# Nanobody design against a Cardiobacterium plasmid stabilisation system protein

The target is a plasmid stabilisation system protein from Cardiobacterium, possibly a single domain of it. The binding site is a largely helical surface with adjoining loops, and the binder is a 114-residue nanobody (VHH).

Target sequence: MYRIRWRNLATAALEDIAAYIAEDNYYAAMRMVGKIRSATDNMIAFMPWMFPADDNRPDLRICTLARPYLIYYRILEDEYTVEIIDIIHAARGSKR

Starting nanobody: QVQLVESGGGLVQAGGSLRLSCAASGSISGADAMGWYRQAPGKQRELVAAIINGRTIYYADSVKGRFTLSRDNAKNTVYLQMNSLKPEDTAVYYCNVFDDGEYWGQGTQVTVSS

Structure prediction before any mutation:
Amino acid sequence: MYRIRWRNLATAALEDIAAYIAEDNYYAAMRMVGKIRSATDNMIAFMPWMFPADDNRPDLRICTLARPYLIYYRILEDEYTVEIIDIIHAARGSKR
Amino acid sequence: QVQLVESGGGLVQAGGSLRLSCAASGSISGADAMGWYRQAPGKQRELVAAIINGRTIYYADSVKGRFTLSRDNAKNTVYLQMNSLKPEDTAVYYCNVFDDGEYWGQGTQVTVSS
């Protein structure tokens, strides 16, 4: 399985998502954080090529396992590593 | 919240078959993903098989052609049919579902003797 490395932007995005949801429901925030982290550690790490590439940035891939959030990542094949780039709400669209 | 209960594990001779079941306490038809992981003693947990968005099925290379993932939405149940079992398949098998959160079952032991 691939190693998972989080860019600072993605870490900050996850924290912002958790804080936003927790304003209404702390347990829902924890469930979403857990879902996002498991999508990276337990799914993307084993099958990084199974999610589609972004049309505008074909070096980036988009995992949809934590709707409504899109997990943007890239595969550093030479390092056997997946780099988590950003996490974006689907309604806001892709920035990468 | 979804609760998951695995069953169907046990002791089987090499070359034999088992069918694992994972019963969910609620509807799984809208889940983002569901699948099976396994963990042998002293090893990291590994993804065995998963169905993504109800459509795309992943199998680990070590089980392709021997294991079949399926689901029955009316029974809220996910199955793993395991054929041509090998001693290397010995592990605790865990069901996993991505729905409004991520959920795991308690695990079911599969032991394959030579």
């Amino acid at each position: 399985m691939y190693r998972i490395r989080w860019r600072n932007l993605a870490t900050a995005a996850l924290e912002d998502i958790a804080a936003y949801i927790a304003e209404d429901n702390y347990y829902a925030a924890m469930r979403m954080v857990g879902k996002i982290r498991s999508a990276t550690d337990n799914m993307i790490a084993f099958m990084p090529w199974m999610f589609p590439a972004d049309d505008n940035r074909p070096d980036l891939r988009i995992c949809t396992l934590a709707r409504p959030y899109l997990i943007y990542y890239r595969i550093l094949e030479d390092e056997y590593t997946v780099e988590i780039i950003d996490i974006i709400h689907a309604a806001r669209g892709s920035k990468r | 919240q979804v609760q998951l209960v695995e069953s169907g594990g046990g002791l089987v001779q090499a070359g034999g078959s088992l069918r694992l079941s994972c019963a969910a306490s609620g509807s799984i038809s809208g889940a983002d993903a569901m699948g099976w992981y396994r963990q042998a003693p002293g090893k990291q947990r590994e993804l065995v098989a998963a169905i993504i968005n109800g459509r795309t099925i992943y199998y680990a290379d070590s089980v392709k052609g021997r294991f079949t993932l399926s689901r029955d939405n009316a029974k809220n149940t996910v199955y793993l049919q395991m054929n041509s079992l090998k001693p290397e398949d010995t592990a605790v098998y865990y069901c996993n579902v991505f729905d409004d959160g991520e959920y795991w079952g308690q695990g079911t032991q599969v032991t394959v003797s030579s």

Residues are numbered sequentially along each chain, not by an antibody scheme. The target site has a basic part (R31, K35, R67), a helical stretch of small or polar residues (G34, S38, A39, N42) and a hydrophobic part (M43, F46, M47, M50, F51, L65). The starting nanobody meets it with all three CDR loops and several framework residues.

All structures and binding effects described here come from computation rather than measurement. Each candidate is a single substitution in the incumbent, the best design so far, and is compared with it.

1. E102V replaces a CDR3 glutamate that hydrogen-bonds to target S38 and rests against it. Predicted binding after E102V is stronger, and the candidate becomes the incumbent. The valine gives up the hydrogen bond but lies against both K35 and S38 of the target, which suggests that a compact nonpolar group suits this part of the helix. Elsewhere, binder Y58 gains a hydrogen bond to the backbone of target M50, binder F98 reaches target L65, and binder I52 trades target M47 for L65. Some of the benefit may come from this resettling.

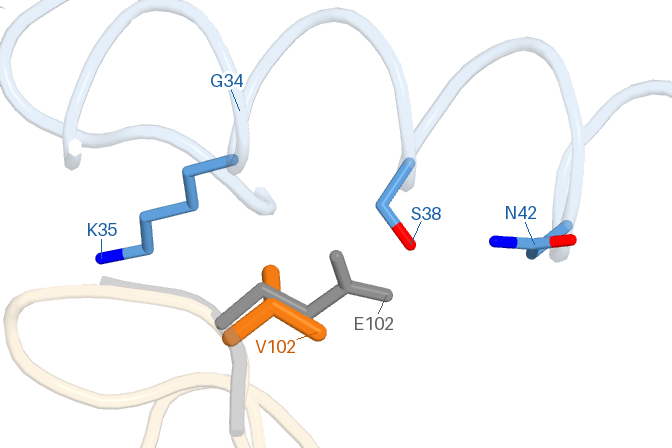
E102V beside target G34, K35, S38 and N42, with the old side chain in gray, the new one in orange and target residues in blue. The close-ups each come from a single predicted structure, whose polar contacts are dashed; some don't hold up in repeat predictions, and the text doesn't count them.

2. Y58M changes the CDR2 tyrosine that sits against target M50 and hydrogen-bonds to its backbone. Looking at Y58M, the computed binding verdict is unfavorable. The methionine touches target M47 and M50, without the hydrogen bond. A thin, flexible chain probably gives these methionines a poorer surface to lie on than a flat aromatic ring does.

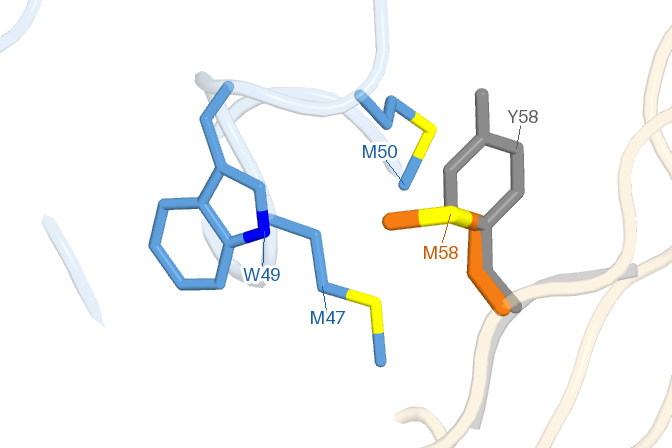
Y58M with target M47, W49 and M50.

3. G101E puts an acidic side chain on a CDR3 glycine that only grazes target R31 and K35. With this substitution, the binder's predicted affinity for the target falls sharply. No reliable bound arrangement emerges, so there are no new contacts to read. The nearby positive charges might seem to invite a glutamate, but the loop may depend on backbone angles that only glycine adopts easily.

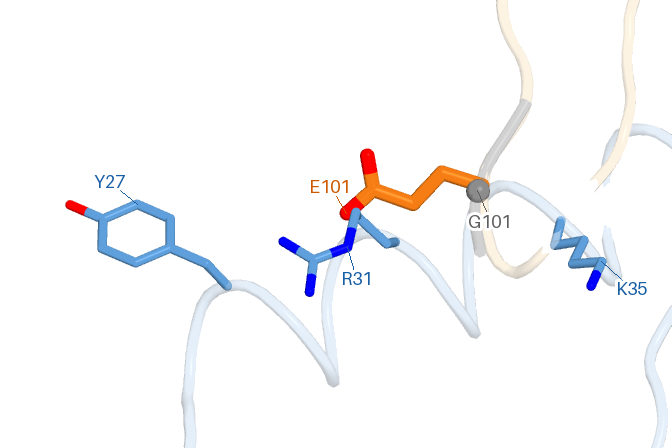
G101E laid onto the incumbent's pose, near target Y27, R31 and K35.

4. D99R reverses the charge of a CDR3 aspartate whose backbone hydrogen-bonds to target K35. The D99R variant's modeled affinity, compared with that of the incumbent, is seemingly far lower. The variant cannot be placed on the target with confidence. A plausible cause is that arginine brings a long, positively charged side chain up to an already basic patch.

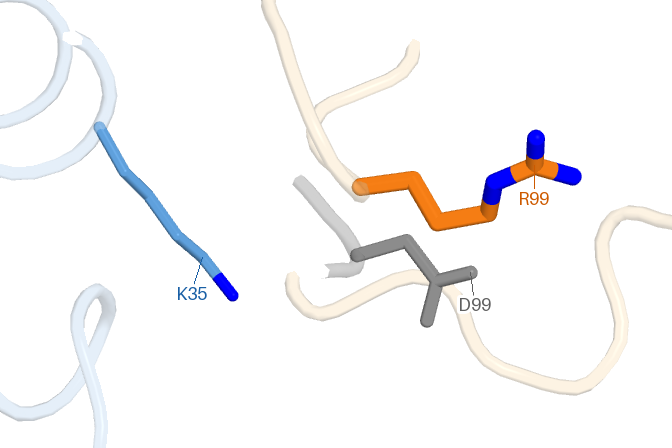
D99R with target K35.

5. D100M replaces the CDR3 aspartate that forms a salt bridge with target R31. As modeled, D100M appears to impair binding severely. The methionine merely brushes target K35, and binder I52 loses its contact with target L65. The likely cost is the salt bridge, since the neutral side chain finds no substantial packing to make up for it.

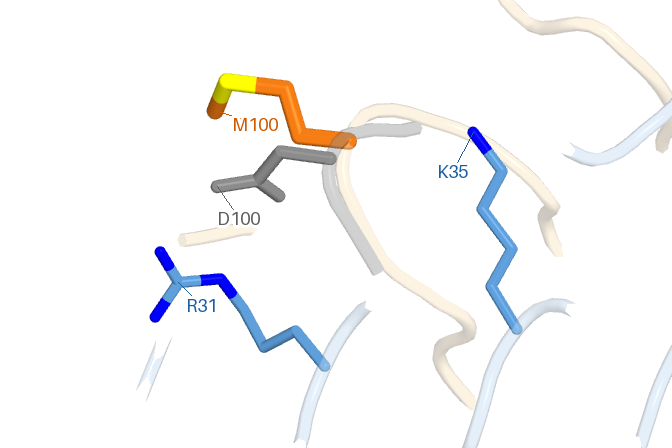
D100M with target R31 and K35.

6. Y58L returns to the CDR2 tyrosine, which contacts target M50 through both packing and a hydrogen bond. Binding after Y58L is predicted to be weaker. The leucine lies against target M47 and M50, and binder N53 gains a hydrogen bond to target T64. These contacts apparently do not repay the loss of the tyrosine, so hydrophobic character alone seems insufficient here.

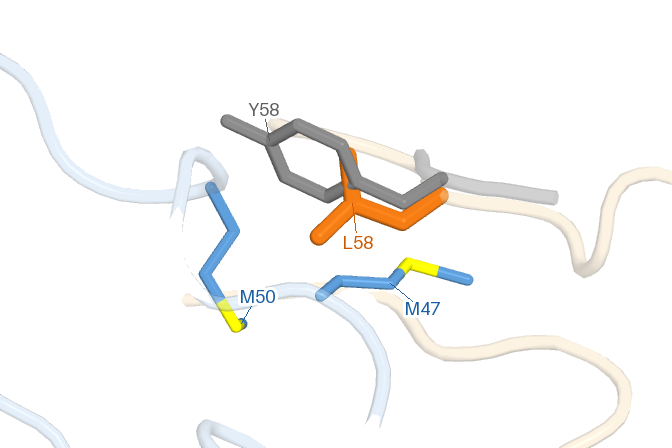
Y58L with target M47 and M50.

7. Y58I puts a β-branched residue in place of the same tyrosine beside target M50. For Y58I, the predicted verdict on binding is strongly unfavorable. Isoleucine reaches target M47 and M50 just as leucine does, and the bond from binder N53 to target T64 appears again. The contacts do not explain the larger loss, though branching close to the backbone may add a poor fit to the cost of removing the ring.

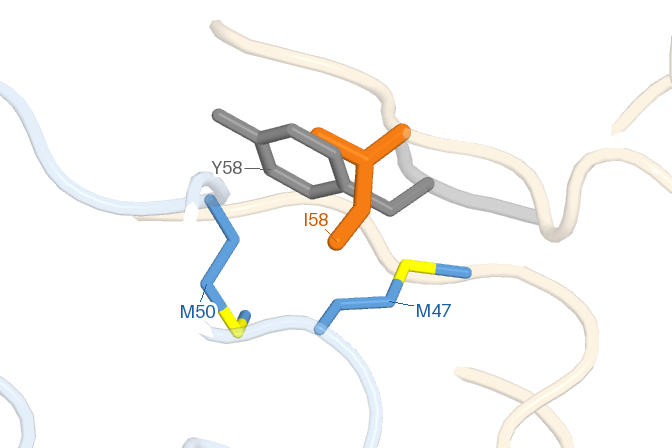
Y58I with target M47 and M50.

8. Y103H alters a tyrosine at the end of CDR3 that has only marginal contact with target R31. The binder is modified through Y103H, and its computed affinity drops steeply. The model settles on no dependable pose. So slight a contact cannot account for this, and the tyrosine may instead support the shape of CDR3 from within the nanobody.

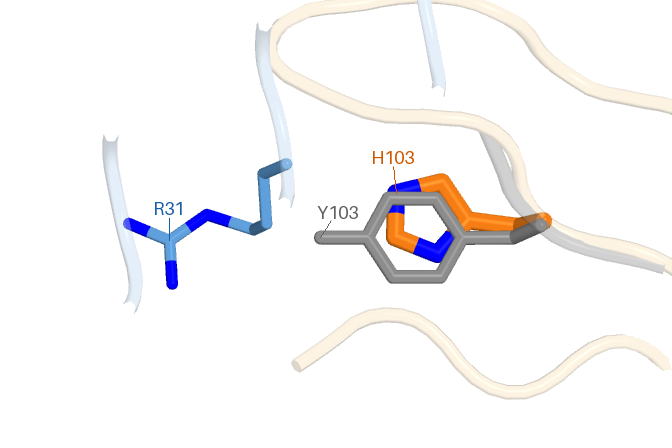
Y103H laid onto the incumbent's pose, near target R31.

9. Y59L replaces a CDR2 tyrosine that just skims target M47. Relative to the incumbent, the Y59L variant's predicted affinity is much lower. Its position on the target is too uncertain to interpret. A tyrosine at this point in a nanobody commonly packs against the body of the domain, so the substitution may disturb the strand that presents binder Y58.

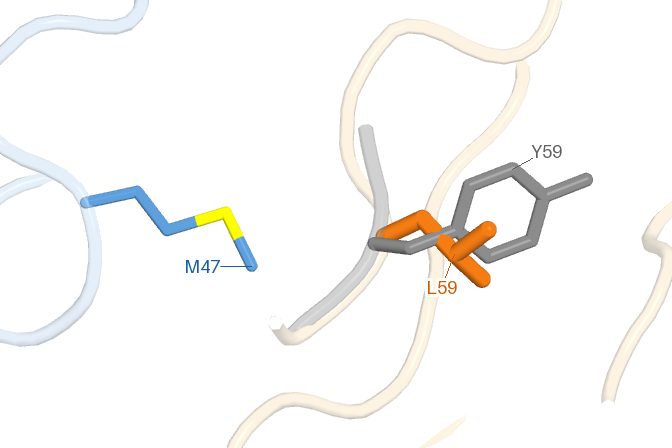
Y59L laid onto the incumbent's pose, near target M47.

10. D99H exchanges the CDR3 aspartate, bonded through its backbone to target K35, for histidine. In the model, D99H appears to leave binding about the same, and it is not carried forward. The hydrogen bond to target K35 persists, as a main-chain bond can when the side chain changes. The negative charge therefore looks dispensable, with a mostly neutral histidine tolerated where arginine is not.

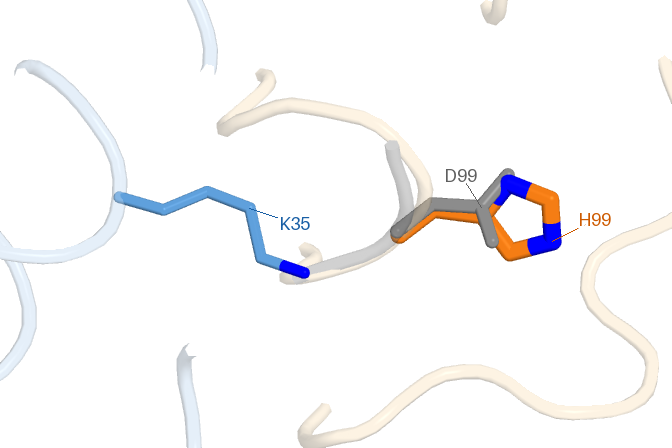
D99H with target K35.

11. D99L places a leucine at the same position, where the aspartate's contact is the backbone bond to target K35. Computed binding after D99L is stronger, and the incumbent now carries E102V+D99L. The backbone bond remains and no new contact appears, so the contacts do not explain the gain. Leucine may favor the bound shape of the loop, or cost less than a charged group to draw out of water.

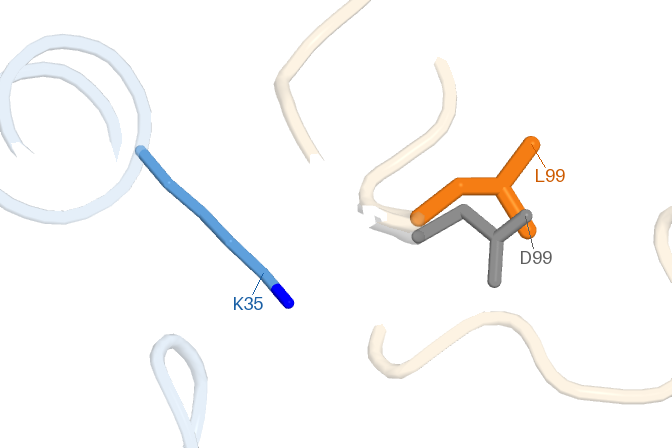
D99L with target K35.

12. V102P replaces the CDR3 valine that lies against target K35 and S38. Looking at V102P, the modeled binding verdict is heavily unfavorable. Proline keeps only the contact with target S38, and binder A33 loses a contact it has with target L65 in the incumbent. Proline restricts the backbone and removes an amide hydrogen, which probably distorts this end of CDR3.

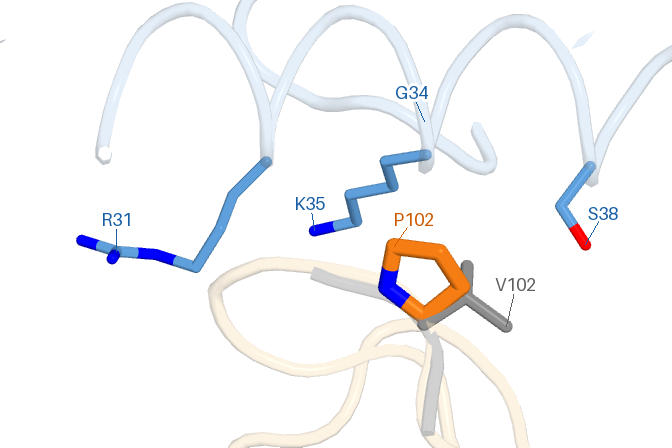
V102P with target R31, G34, K35 and S38.

13. G101R gives a long basic side chain to the CDR3 glycine at the fringe of target R31 and K35. With the binder so modified, its expected affinity falls a long way. The arginine finds no lasting partner. Binder V102 picks up target N42, but packing is lost between binder A33, Y37 and E46 and target L65, N42 and F46, respectively. Since both charges do badly at this position, the loss of glycine is a likelier common cause than electrostatics.

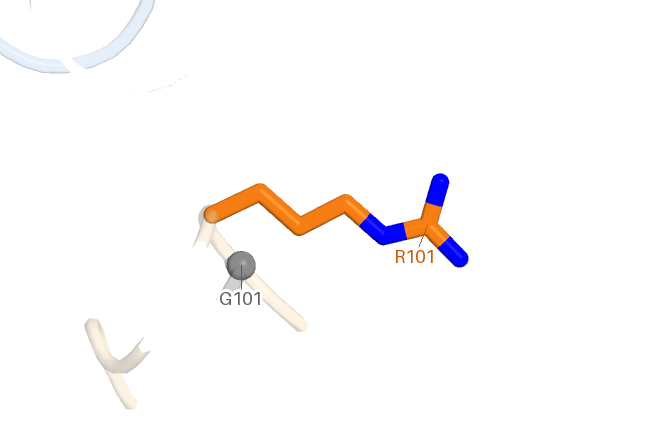
G101R with the earlier binder laid onto the new pose, and no target residue close enough to be drawn.

14. A50L enlarges a CDR2 alanine that touches target M43. Compared with the incumbent, the A50L variant seemingly has far lower affinity in the prediction. Leucine still touches target M43, and binder Y37 now does too, while binder A33 parts from target L65. The alanine probably fills the available room already, so extra bulk may shift the two surfaces out of register.

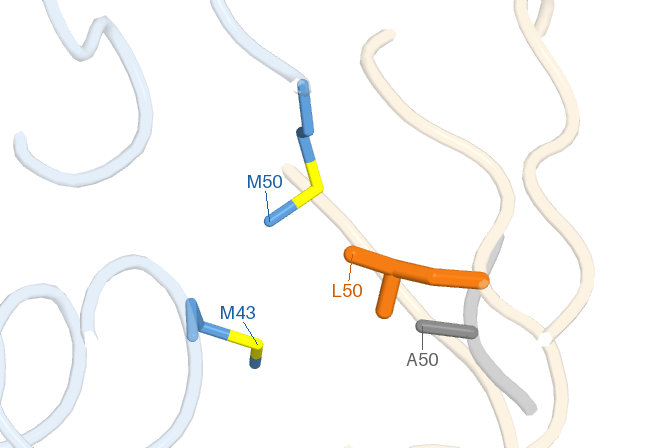
A50L with target M43 and M50.

15. D32W replaces a CDR1 aspartate that forms salt bridges with target K35 and R67 and rests on target L65. What is modeled in this case is a large aromatic in place of a small acid, and it appears to impair binding greatly. No trustworthy complex is obtained. Tryptophan can form neither salt bridge, and it is probably too large for the space between the two basic side chains.

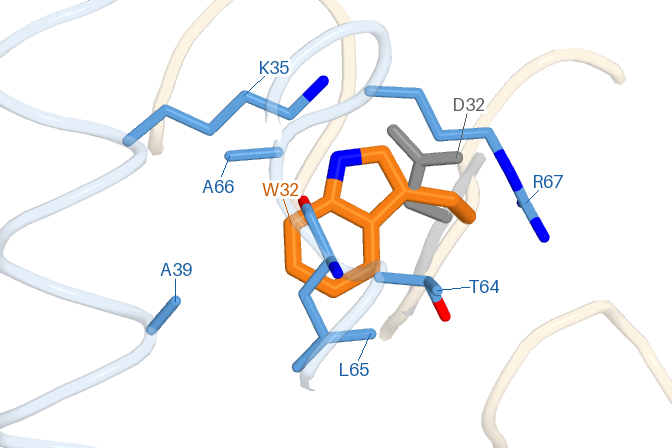
D32W laid onto the incumbent's pose, among target residues including K35, L65 and R67.

16. Y58W changes the CDR2 tyrosine, which in the present incumbent lies against target M47 and M50 without its earlier hydrogen bond. Binding after Y58W is predicted to be stronger, and the incumbent becomes E102V+D99L+Y58W. Tryptophan keeps both methionine contacts and extends to target F46. Its broad indole ring likely covers more of the hydrophobic patch. Together with the methionine, leucine and isoleucine results, this points to aromatic surface as the useful feature at this position.

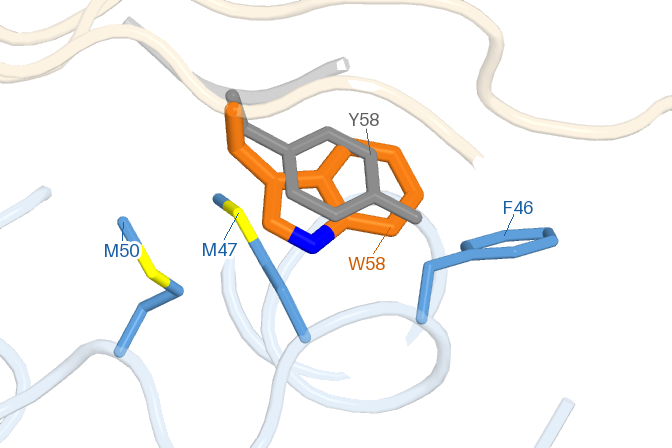
Y58W with target F46, M47 and M50.

17. F98G substitutes glycine for a CDR3 phenylalanine in contact with target K35, S38, A39, M43 and L65. For F98G, the computed verdict on binding is very unfavorable. The prediction yields no well-defined binding mode. Removing the ring presumably leaves a cavity in the middle of the interface, and glycine may also loosen the base of the loop.

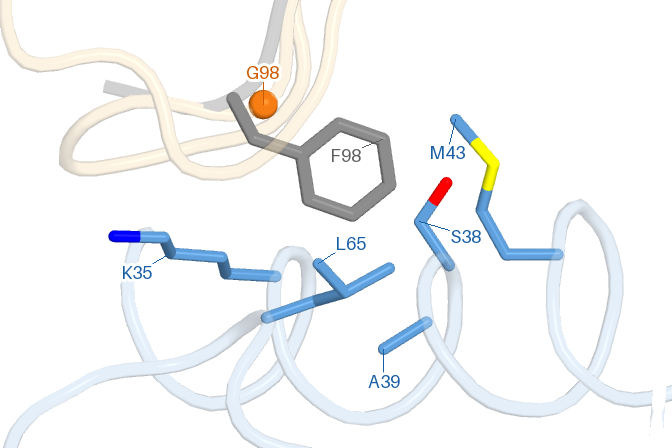
F98G laid onto the incumbent's pose, with target K35, S38, A39, M43 and L65.

18. I52N replaces a CDR2 isoleucine that now sits against target M47, M50 and F51. Once the binder is modified through I52N, its predicted affinity falls substantially. Asparagine retains only target M50, and the contacts of binder A33 with target L65 and binder W58 with target F46 also disappear. A polar amide is probably a poor match for this nonpolar surface, even though it is similar in size to isoleucine.

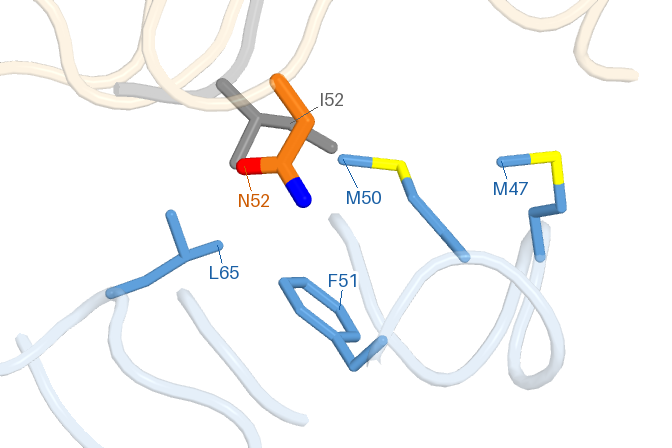
I52N with target M47, M50, F51 and L65.

The best design overall is Y58W+D99L+E102V. It is predicted to bind far better than the starting nanobody, and its interface is modeled with confidence.

Final nanobody: QVQLVESGGGLVQAGGSLRLSCAASGSISGADAMGWYRQAPGKQRELVAAIINGRTIWYADSVKGRFTLSRDNAKNTVYLQMNSLKPEDTAVYYCNVFLDGVYWGQGTQVTVSS

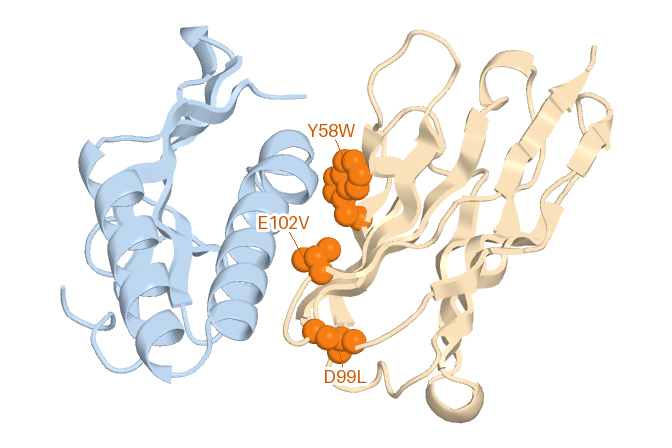
The whole final complex, with the target in pale blue, the binder in pale orange and the side chains changed by Y58W+D99L+E102V as orange spheres.

For this target, the predictions favor a binder with an aromatic and aliphatic core. Binder F98 spans the target helix from K35 to M43 and reaches target L65. The target patch of F46, M47, M50 and F51 is best met by a large aromatic at binder position 58, tryptophan ahead of tyrosine, and a nonpolar residue such as isoleucine at 52. Binder position 50, facing target M43, does better small. Framework residues Y37, E46, L47 and W104 add contacts along target N42 to M47, though no candidate tests them.

On the basic side, the predictions favor acids where they form salt bridges: binder D32 with target K35 and R67, and binder D100 with target R31. At binder positions 99 and 102, where the starting acids form none, leucine and valine do better. The predictions also favor keeping binder G101, Y103 and Y59, although these hardly meet the target. They argue against arginine at binder position 99, proline at 102, added bulk at 50, a polar residue at 52, a non-aromatic residue at 58, and removal of the F98 ring or either salt-bridging aspartate.